Designing a minibinder against a Rhododendron protein

A phenylalanine late in the target's sequence stands out at this site, meeting side chains from the binder's opening loop and its first two helices. The target is a reverse transcriptase zinc-binding domain-containing protein from Rhododendron, possibly just one domain of it, and the binder has 86 residues. All structures and binding outcomes here are in silico predictions, not measurements.

Target sequence: MDVDALCCHCQDEEESHHHLFFNCSYSTRVWQYLVSKNRVVGIPNNMGDVIDWLQGNVSWDSFRFVSLKCTLAATVYGLWQERNSRIFCAKMKDHTQVATDIANGIRAFLSSRRNVKQSSQNRSICEIWGLPYRIMQSV

Starting binder: NDFSDAEAKEFAQKALAFARKLEEEFKKSNDKEEKKYFKFLALLFLDLVKDALEDLADDDDDDDFNVEKLKKTISKAKQYLKKADN

Computed backbone of the complex, before any changes:
């Protein structure tokens, strides 16, 4: 609404999409929880740094980075959805519940992939997310 | 555990709408770093929508949901974002 411009998650700074995604302590906790599941060495702890890292250091086409990009996108979307729930529906989830809901969406999306190359890295991703091995390339 | 066709359609529509919101944030921002991040995120969501549409079997096309029309919408949005100033 009009008078209270503070972020509905952290209550520390003015609400904006930039704050929500890149400077909010609540959002950072959600990101850190989810990114730990990707097992990518050297991955930054905040989403802004991850975007720079993805642009400079990684192949966009490998399944490992599909998983990480999906994690980033799902986190951004899930935080946006929770912000709307708090503002328009007066419903609040703590960061653990939000992270769990986002993780379920990530698993669903990754489970729908096909022709993922056989490798120890891709098998590890499947194990971490609980994905069916049928998504992997035969032979 | 996989997306049903109905879930994939709903995801594609919602993700495309969200990509449009990110595009709006890109347009209104005056901060170079912020514009870079919103452009990147918008393109990322457009790619996810495209991937979700490729998982849908070709079905009876109808006016309410059309995979080919959505693919054209995605292509147009990507062209805009790639040409837009950072």
């Amino acid at each position: 609404m009009d008078v209270d411009a503070l972020c509905c998650h952290c209550q520390d700074e003015e609400e904006s999409h930039h704050h929500l995604f890149f400077n909010c302590s609540y959002s950072t906790r959600v990101w850190q929880y989810l990114v730990s599941k990707n097992r990518v060495v050297g991955i930054p702890n905040n989403m802004g740094d991850v975007i720079d890292w993805l642009q400079g250091n990684v192949s966009w086409d490998s399944f490992r980075f599909v998983s990480l990009k999906c994690t980033l996108a799902a986190t951004v979307y899930g935080l946006w959805q929770e912000r709307n729930s708090r503002i328009f529906c007066a419903k609040m989830k703590d960061h653990t519940q939000v992270a769990t809901d986002i993780a379920n969406g990530i698993r669903a999306f990754l489970s729908s992939r096909r022709n993922v190359k056989q490798s120890s890295q891709n098998r590890s991703i499947c194990e971490i997310w609980g994905l069916p091995y049928r998504i992997m390339q035969s032979v | 555990n996989d997306f049903s066709d109905a879930e994939a359609k709903e995801f594609a529509q919602k993700a495309l709408a969200f990509a449009r919101k990110l595009e709006e944030e890109f347009k209104k921002s005056n901060d170079k770093e912020e514009k870079k991040y919103f452009k990147f995120l918008a393109l990322l969501f457009l790619d996810l929508v495209k991937d979700a549409l490729e998982d849908l079997a070709d079905d009876d096309d109808d006016d309410d949901f059309n995979v080919e029309k959505l693919k054209k919408t995605i292509s147009k949005a990507k062209q805009y974002l790639k040409k837009a100033d950072n």

That phenylalanine is the target's Phe109, met by the binder's Phe3, Phe11 and Leu48. The binder's second helix supplies most contacts, running from the target's His17 and His18 across a largely nonpolar surface to Arg113. Each trial alters the incumbent, the best design so far, and is compared with it.

Trial 1, D2S/F3Q/L44Y, underperforms in silico. In the incumbent, the binder's Asp2 forms a salt bridge with the target's Arg134, Phe3 rests against Ala108 and Phe109, and Leu44 lies among Lys69, Leu72 and Ala73. The variant has no reliable pose, so lost charge, lost nonpolar contact and added bulk are all possible causes.

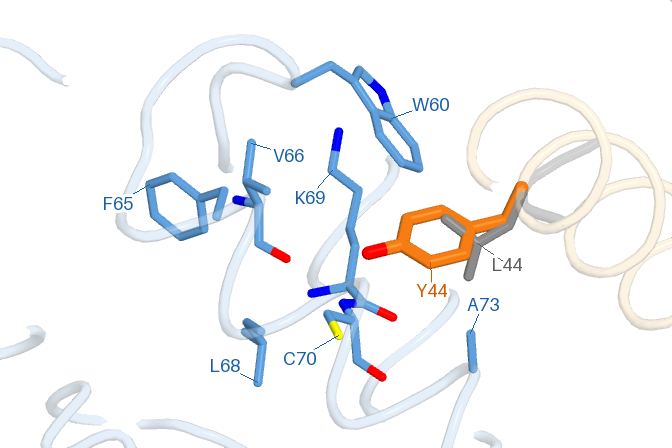
L44Y, laid onto the earlier pose near the target's Lys69 and Ala73, with the old side chain gray, the new one orange and target residues blue. Throughout, dashed lines are the polar contacts of just the one model drawn; the description keeps to bonds found in a majority of the models.

Trial 2, F40V/L41D/A52Y, is predicted to be harmful. The binder's Phe40 covers the target's Ile51, Leu54, Gln55 and Trp60, Leu41 meets Ile51, Leu72 and Val76, and Ala52 grazes Arg113. The variant's placement is uncertain. Burying a charge at 41 could be costly, but that change is not isolated.

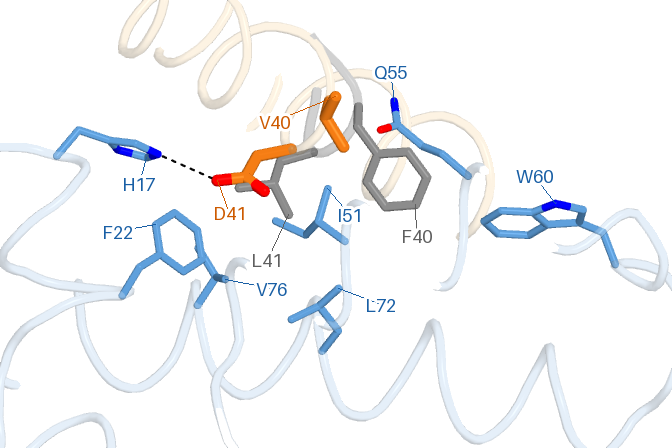
L41D and F40V near the target's Ile51, Trp60, Leu72 and Val76.

In trial 3, L41R alone underperforms in silico. No trustworthy complex emerges, but the target residues around the leucine are nonpolar and probably accommodate a long, charged arginine poorly.

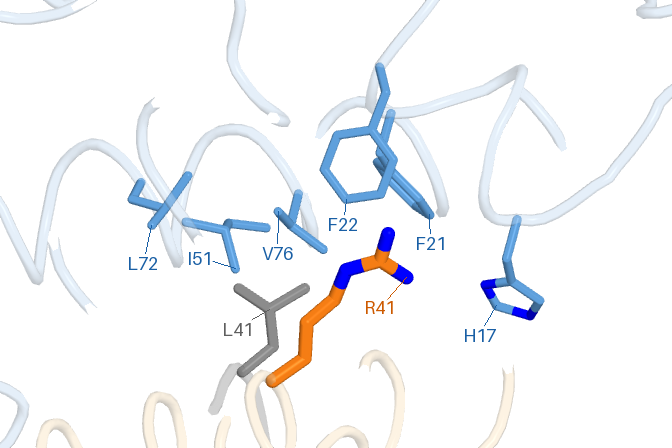
L41R among the target's Phe22, Ile51, Leu72 and Val76.

Trial 4, F18I/Y37F/L48S, is predicted to be very harmful. The binder's Phe18 lies against the target's Val76, Tyr77 and Trp80, Tyr37 hydrogen-bonds to Asp52, and Leu48 touches Phe109. The changes remove a ring, a hydroxyl and a nonpolar side chain together, and the new contacts cannot be read with confidence.

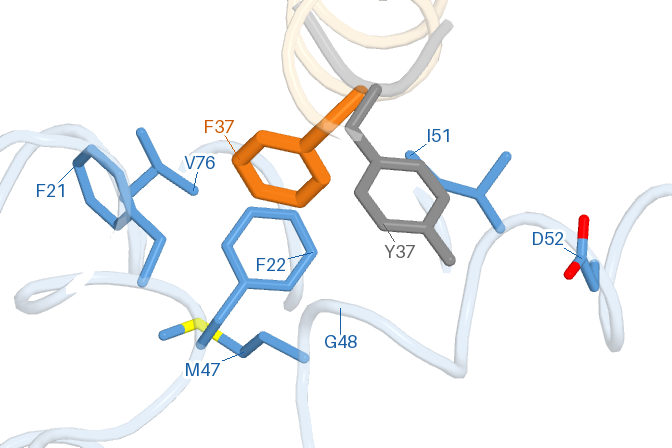
Y37F beside the target's Phe22, Ile51 and Asp52.

F45T, in trial 5, underperforms in silico. The binder's Phe45 spans the target's Ala73 and Tyr77. The variant has no dependable pose, but a small, polar threonine presumably cannot cover that surface as a ring does.

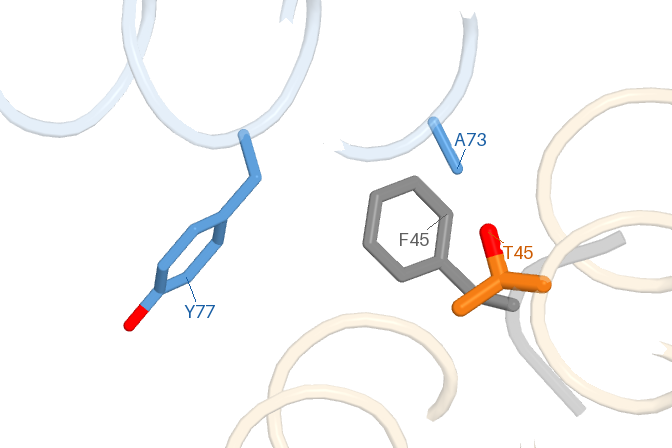
F45T opposite the target's Ala73 and Tyr77.

Trial 6 combines F11L/K36E/L48F and is predicted to be harmful. The binder's Phe11 and Leu48 both contact the target's Phe109, while Lys36 pairs with Asp52. Glutamate at 36 could turn that attraction into repulsion, though with an unresolved pose and simultaneous changes this remains a guess.

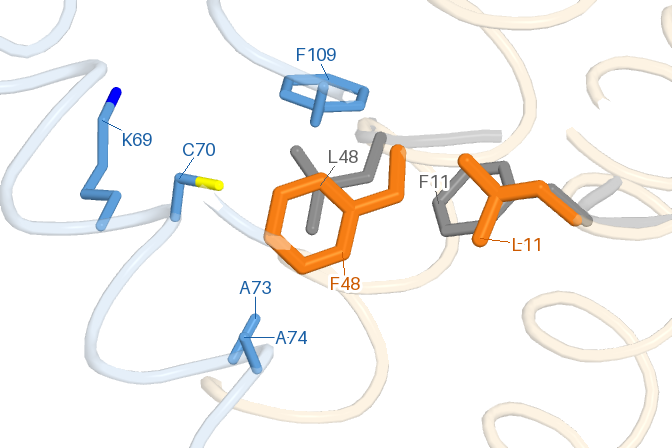
L48F and F11L, laid onto the earlier pose near the target's Cys70, Ala73 and Phe109.

Trial 7, E25D, outperforms the starting design by a wide margin in silico. Glutamate and aspartate at this position in the binder's first helix both touch and hydrogen-bond to the target's His17, so the contacts do not explain the gain. Perhaps the shorter side chain holds that bond with less strain. E25D is carried forward.

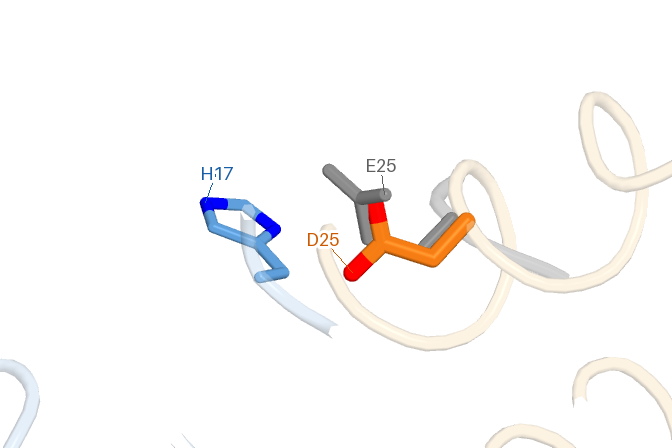
E25D next to the target's His17.

Trial 8, Y37D, is predicted to be helpful. The binder's tyrosine touches the target's Phe22, Gly48, Ile51 and Asp52, hydrogen-bonding to the last. Aspartate keeps Phe22 and Ile51 but hydrogen-bonds to His18 instead. Elsewhere, the binder's Asp2 gains a salt bridge with Arg114, and Leu41 loses Ile51. A short carboxylate may suit the histidine, which can donate a hydrogen bond. Y37D joins the incumbent.

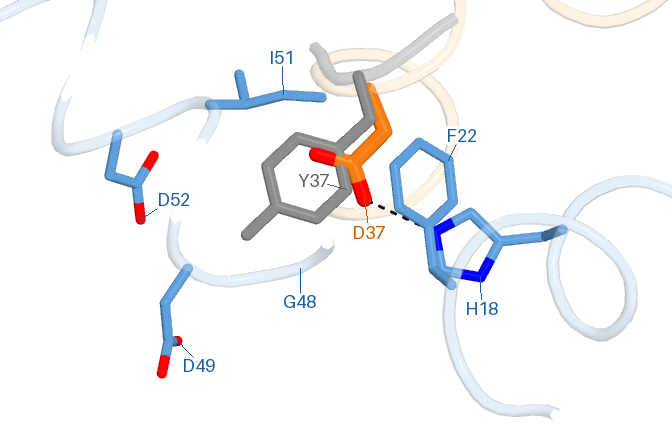
Y37D near the target's His18, Phe22, Ile51 and Asp52.

With E34D, trial 9 underperforms in silico. The binder's Glu34 leans against the target's His18; aspartate keeps that contact and adds a hydrogen bond, while Leu41 regains Ile51. These apparent gains leave the result unexplained, a reminder that an extra hydrogen bond need not improve a design.

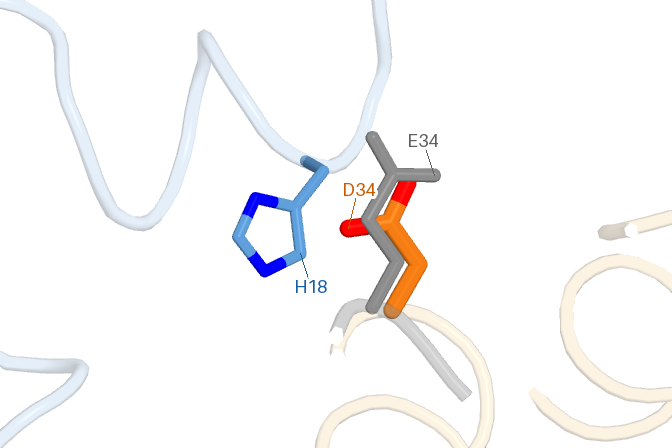
E34D beside the target's His18.

Trial 10 takes L48F alone, which is predicted to be harmless, performing about like the incumbent. The binder's leucine touches the target's Phe109, and the ring also reaches Lys69, Cys70 and Ala73. The binder's Phe40 gains Leu72, Leu41 regains Ile51, and Asp51 pairs with Arg113. The wider contact brings no clear benefit, so leucine stays.

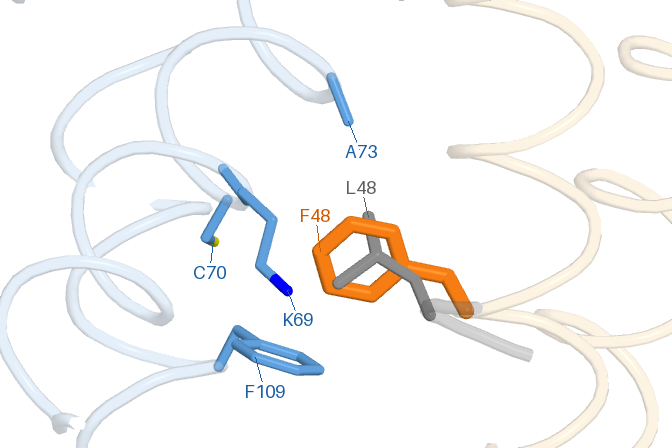
L48F with the target's Lys69, Cys70, Ala73 and Phe109.

In trial 11, L41Y underperforms badly in silico. Tyrosine keeps the leucine's contacts with the target's Phe22, Leu72 and Val76 and adds Ile51, but the binder's Phe40 loses Gln55. Taken with the arginine result, this suggests a snug, nonpolar pocket that resists larger side chains with polar tips.

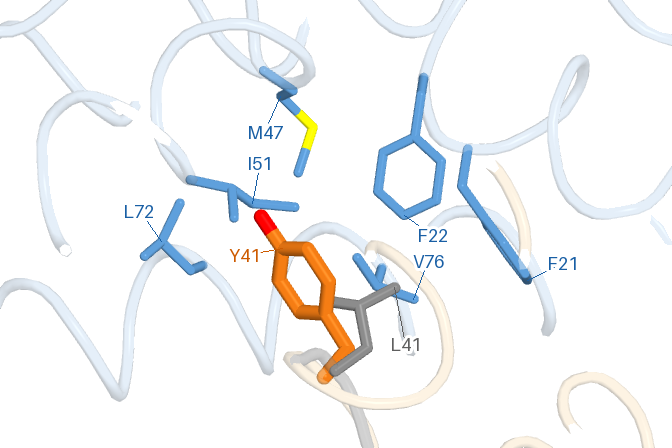
L41Y among the target's Phe22, Ile51, Leu72 and Val76.

L44Q, in trial 12, is predicted to be strongly harmful. The binder's leucine nestles against the target's Lys69, Leu72 and Ala73, whereas glutamine only brushes Lys69. The binder's Leu48 picks up Cys70, and Asp2 loses its bridge to Arg114. The polar amide probably leaves a nonpolar patch poorly covered.

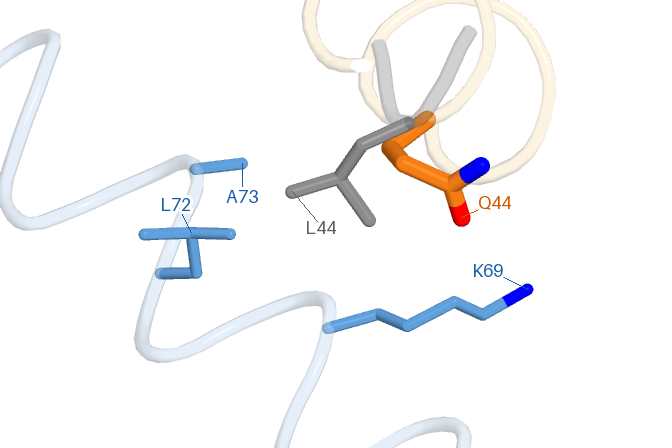
L44Q facing the target's Lys69, Leu72 and Ala73.

Trial 13, D2A/F3M/S75K, outperforms the incumbent in silico. The binder's position 2 trades salt bridges with the target's Arg114 and Arg134 for contact with Ser111 and Ser112. Phe3 by now only skims Ser112, but methionine settles against Ala108 and Phe109 and makes a backbone hydrogen bond to Ser112. Position 75, in the third helix, has no lasting target contact either way. A better-seated loop is a plausible cause, though no single change can be credited. All three are kept.

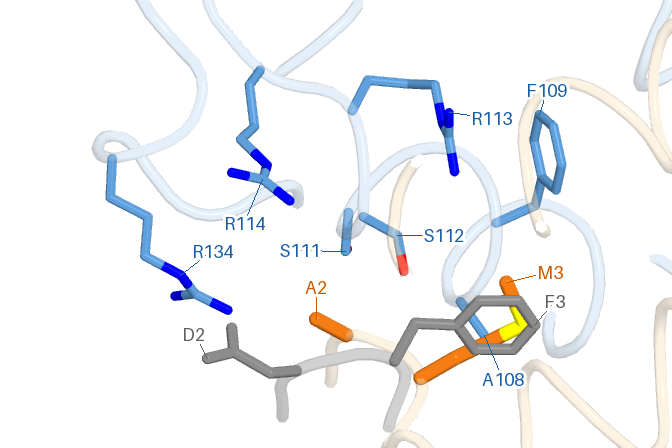
F3M and D2A near the target's Ala108, Phe109, Ser111 and Ser112.

Trial 14, M3W/F11V/F40T, underperforms severely in silico. The binder's Met3 and Phe11 both meet the target's Phe109, and Phe40 covers Ile51, Leu54 and Gln55. Tryptophan may crowd the loop, while valine and threonine may leave gaps. The variant cannot be placed reliably, and these effects cannot be separated.

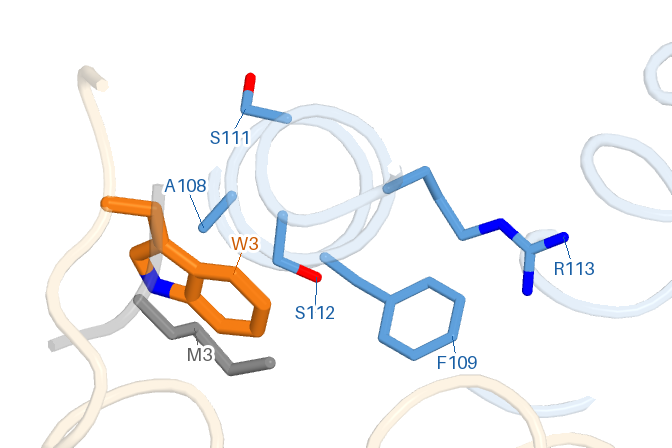
M3W near the target's Ala108, Phe109 and Ser112.

Trial 15 returns to L48F, which on this incumbent is predicted to be harmful. The ring keeps the leucine's contact with the target's Phe109 and adds Cys70, without reaching Lys69 or Ala73 as it did earlier. The contacts give no clear cause, but the effect seems to depend on the rest of the binder, perhaps because Met3 now also lies against Phe109.

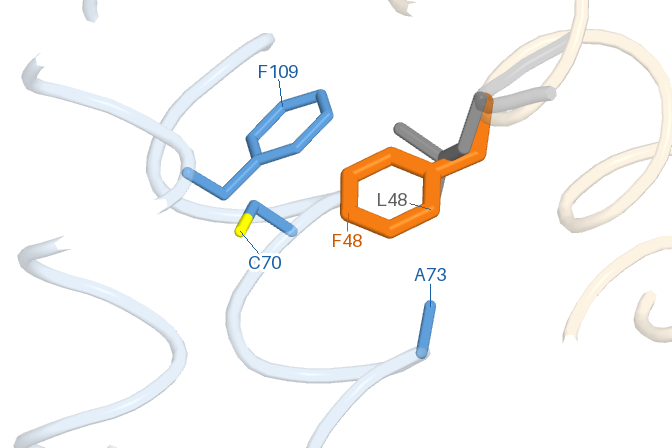
L48F with the target's Cys70, Ala73 and Phe109.

Trial 16, N1D, is predicted to make little difference. At the binder's tip, asparagine and aspartate alike only graze the target's Ala108 and Ser111, so the added charge probably has little to act on. Asn1 stays.

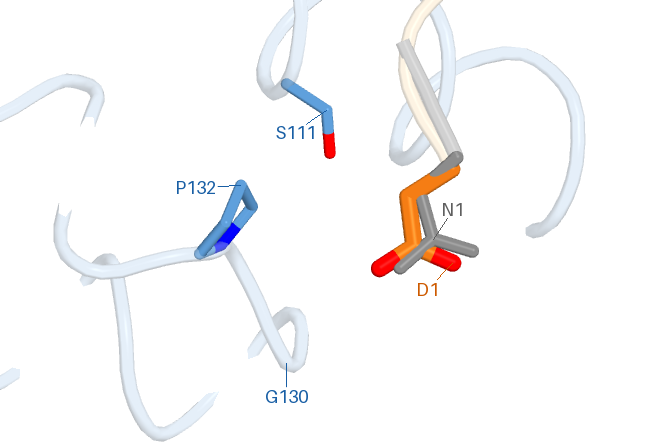
N1D near the target's Ser111, Gly130 and Pro132.

The best design is the one from trial 13, carrying D2A/F3M/E25D/Y37D/S75K. It far outperforms the starting design in silico, and its interface is modelled with confidence.

Final binder: NAMSDAEAKEFAQKALAFARKLEEDFKKSNDKEEKKDFKFLALLFLDLVKDALEDLADDDDDDDFNVEKLKKTIKKAKQYLKKADN

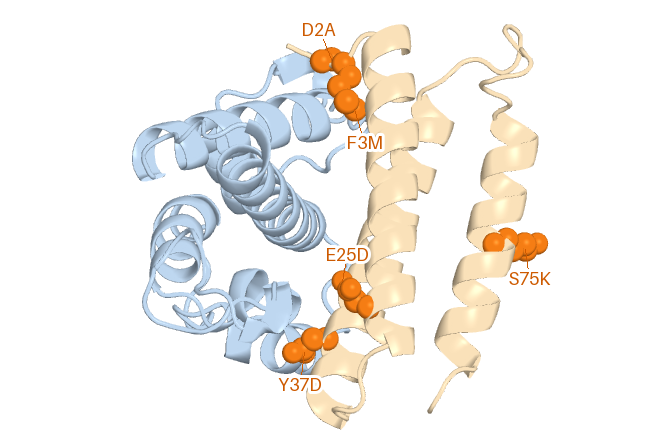
The final complex, with the target pale blue, the binder pale orange and side chains that differ from the start as orange spheres.

For this target, the predictions favor a nonpolar face on the binder's second helix. Leu41 fits among the target's Phe22, Ile51, Leu72 and Val76, Leu44 against Lys69, Leu72 and Ala73, and Phe45 over Ala73 and Tyr77. The binder's Phe18 and Phe40 extend that face, although they were changed only in combinations. At the target's histidines, the predictions favor binder aspartates at 25, for His17, and 37, for His18, with glutamate retained at 34.

Around the target's Phe109, the favored arrangement is the binder's Met3, Phe11 and Leu48, with a small Ala2 alongside. At the rim, the binder's Lys36 and Asp55 pair with the target's Asp52 and Arg113, though neither was tested alone. The predictions argue against charged or bulky polar side chains at 41, a polar one at 44, a small polar one at 45, and enlarging Leu48 to phenylalanine.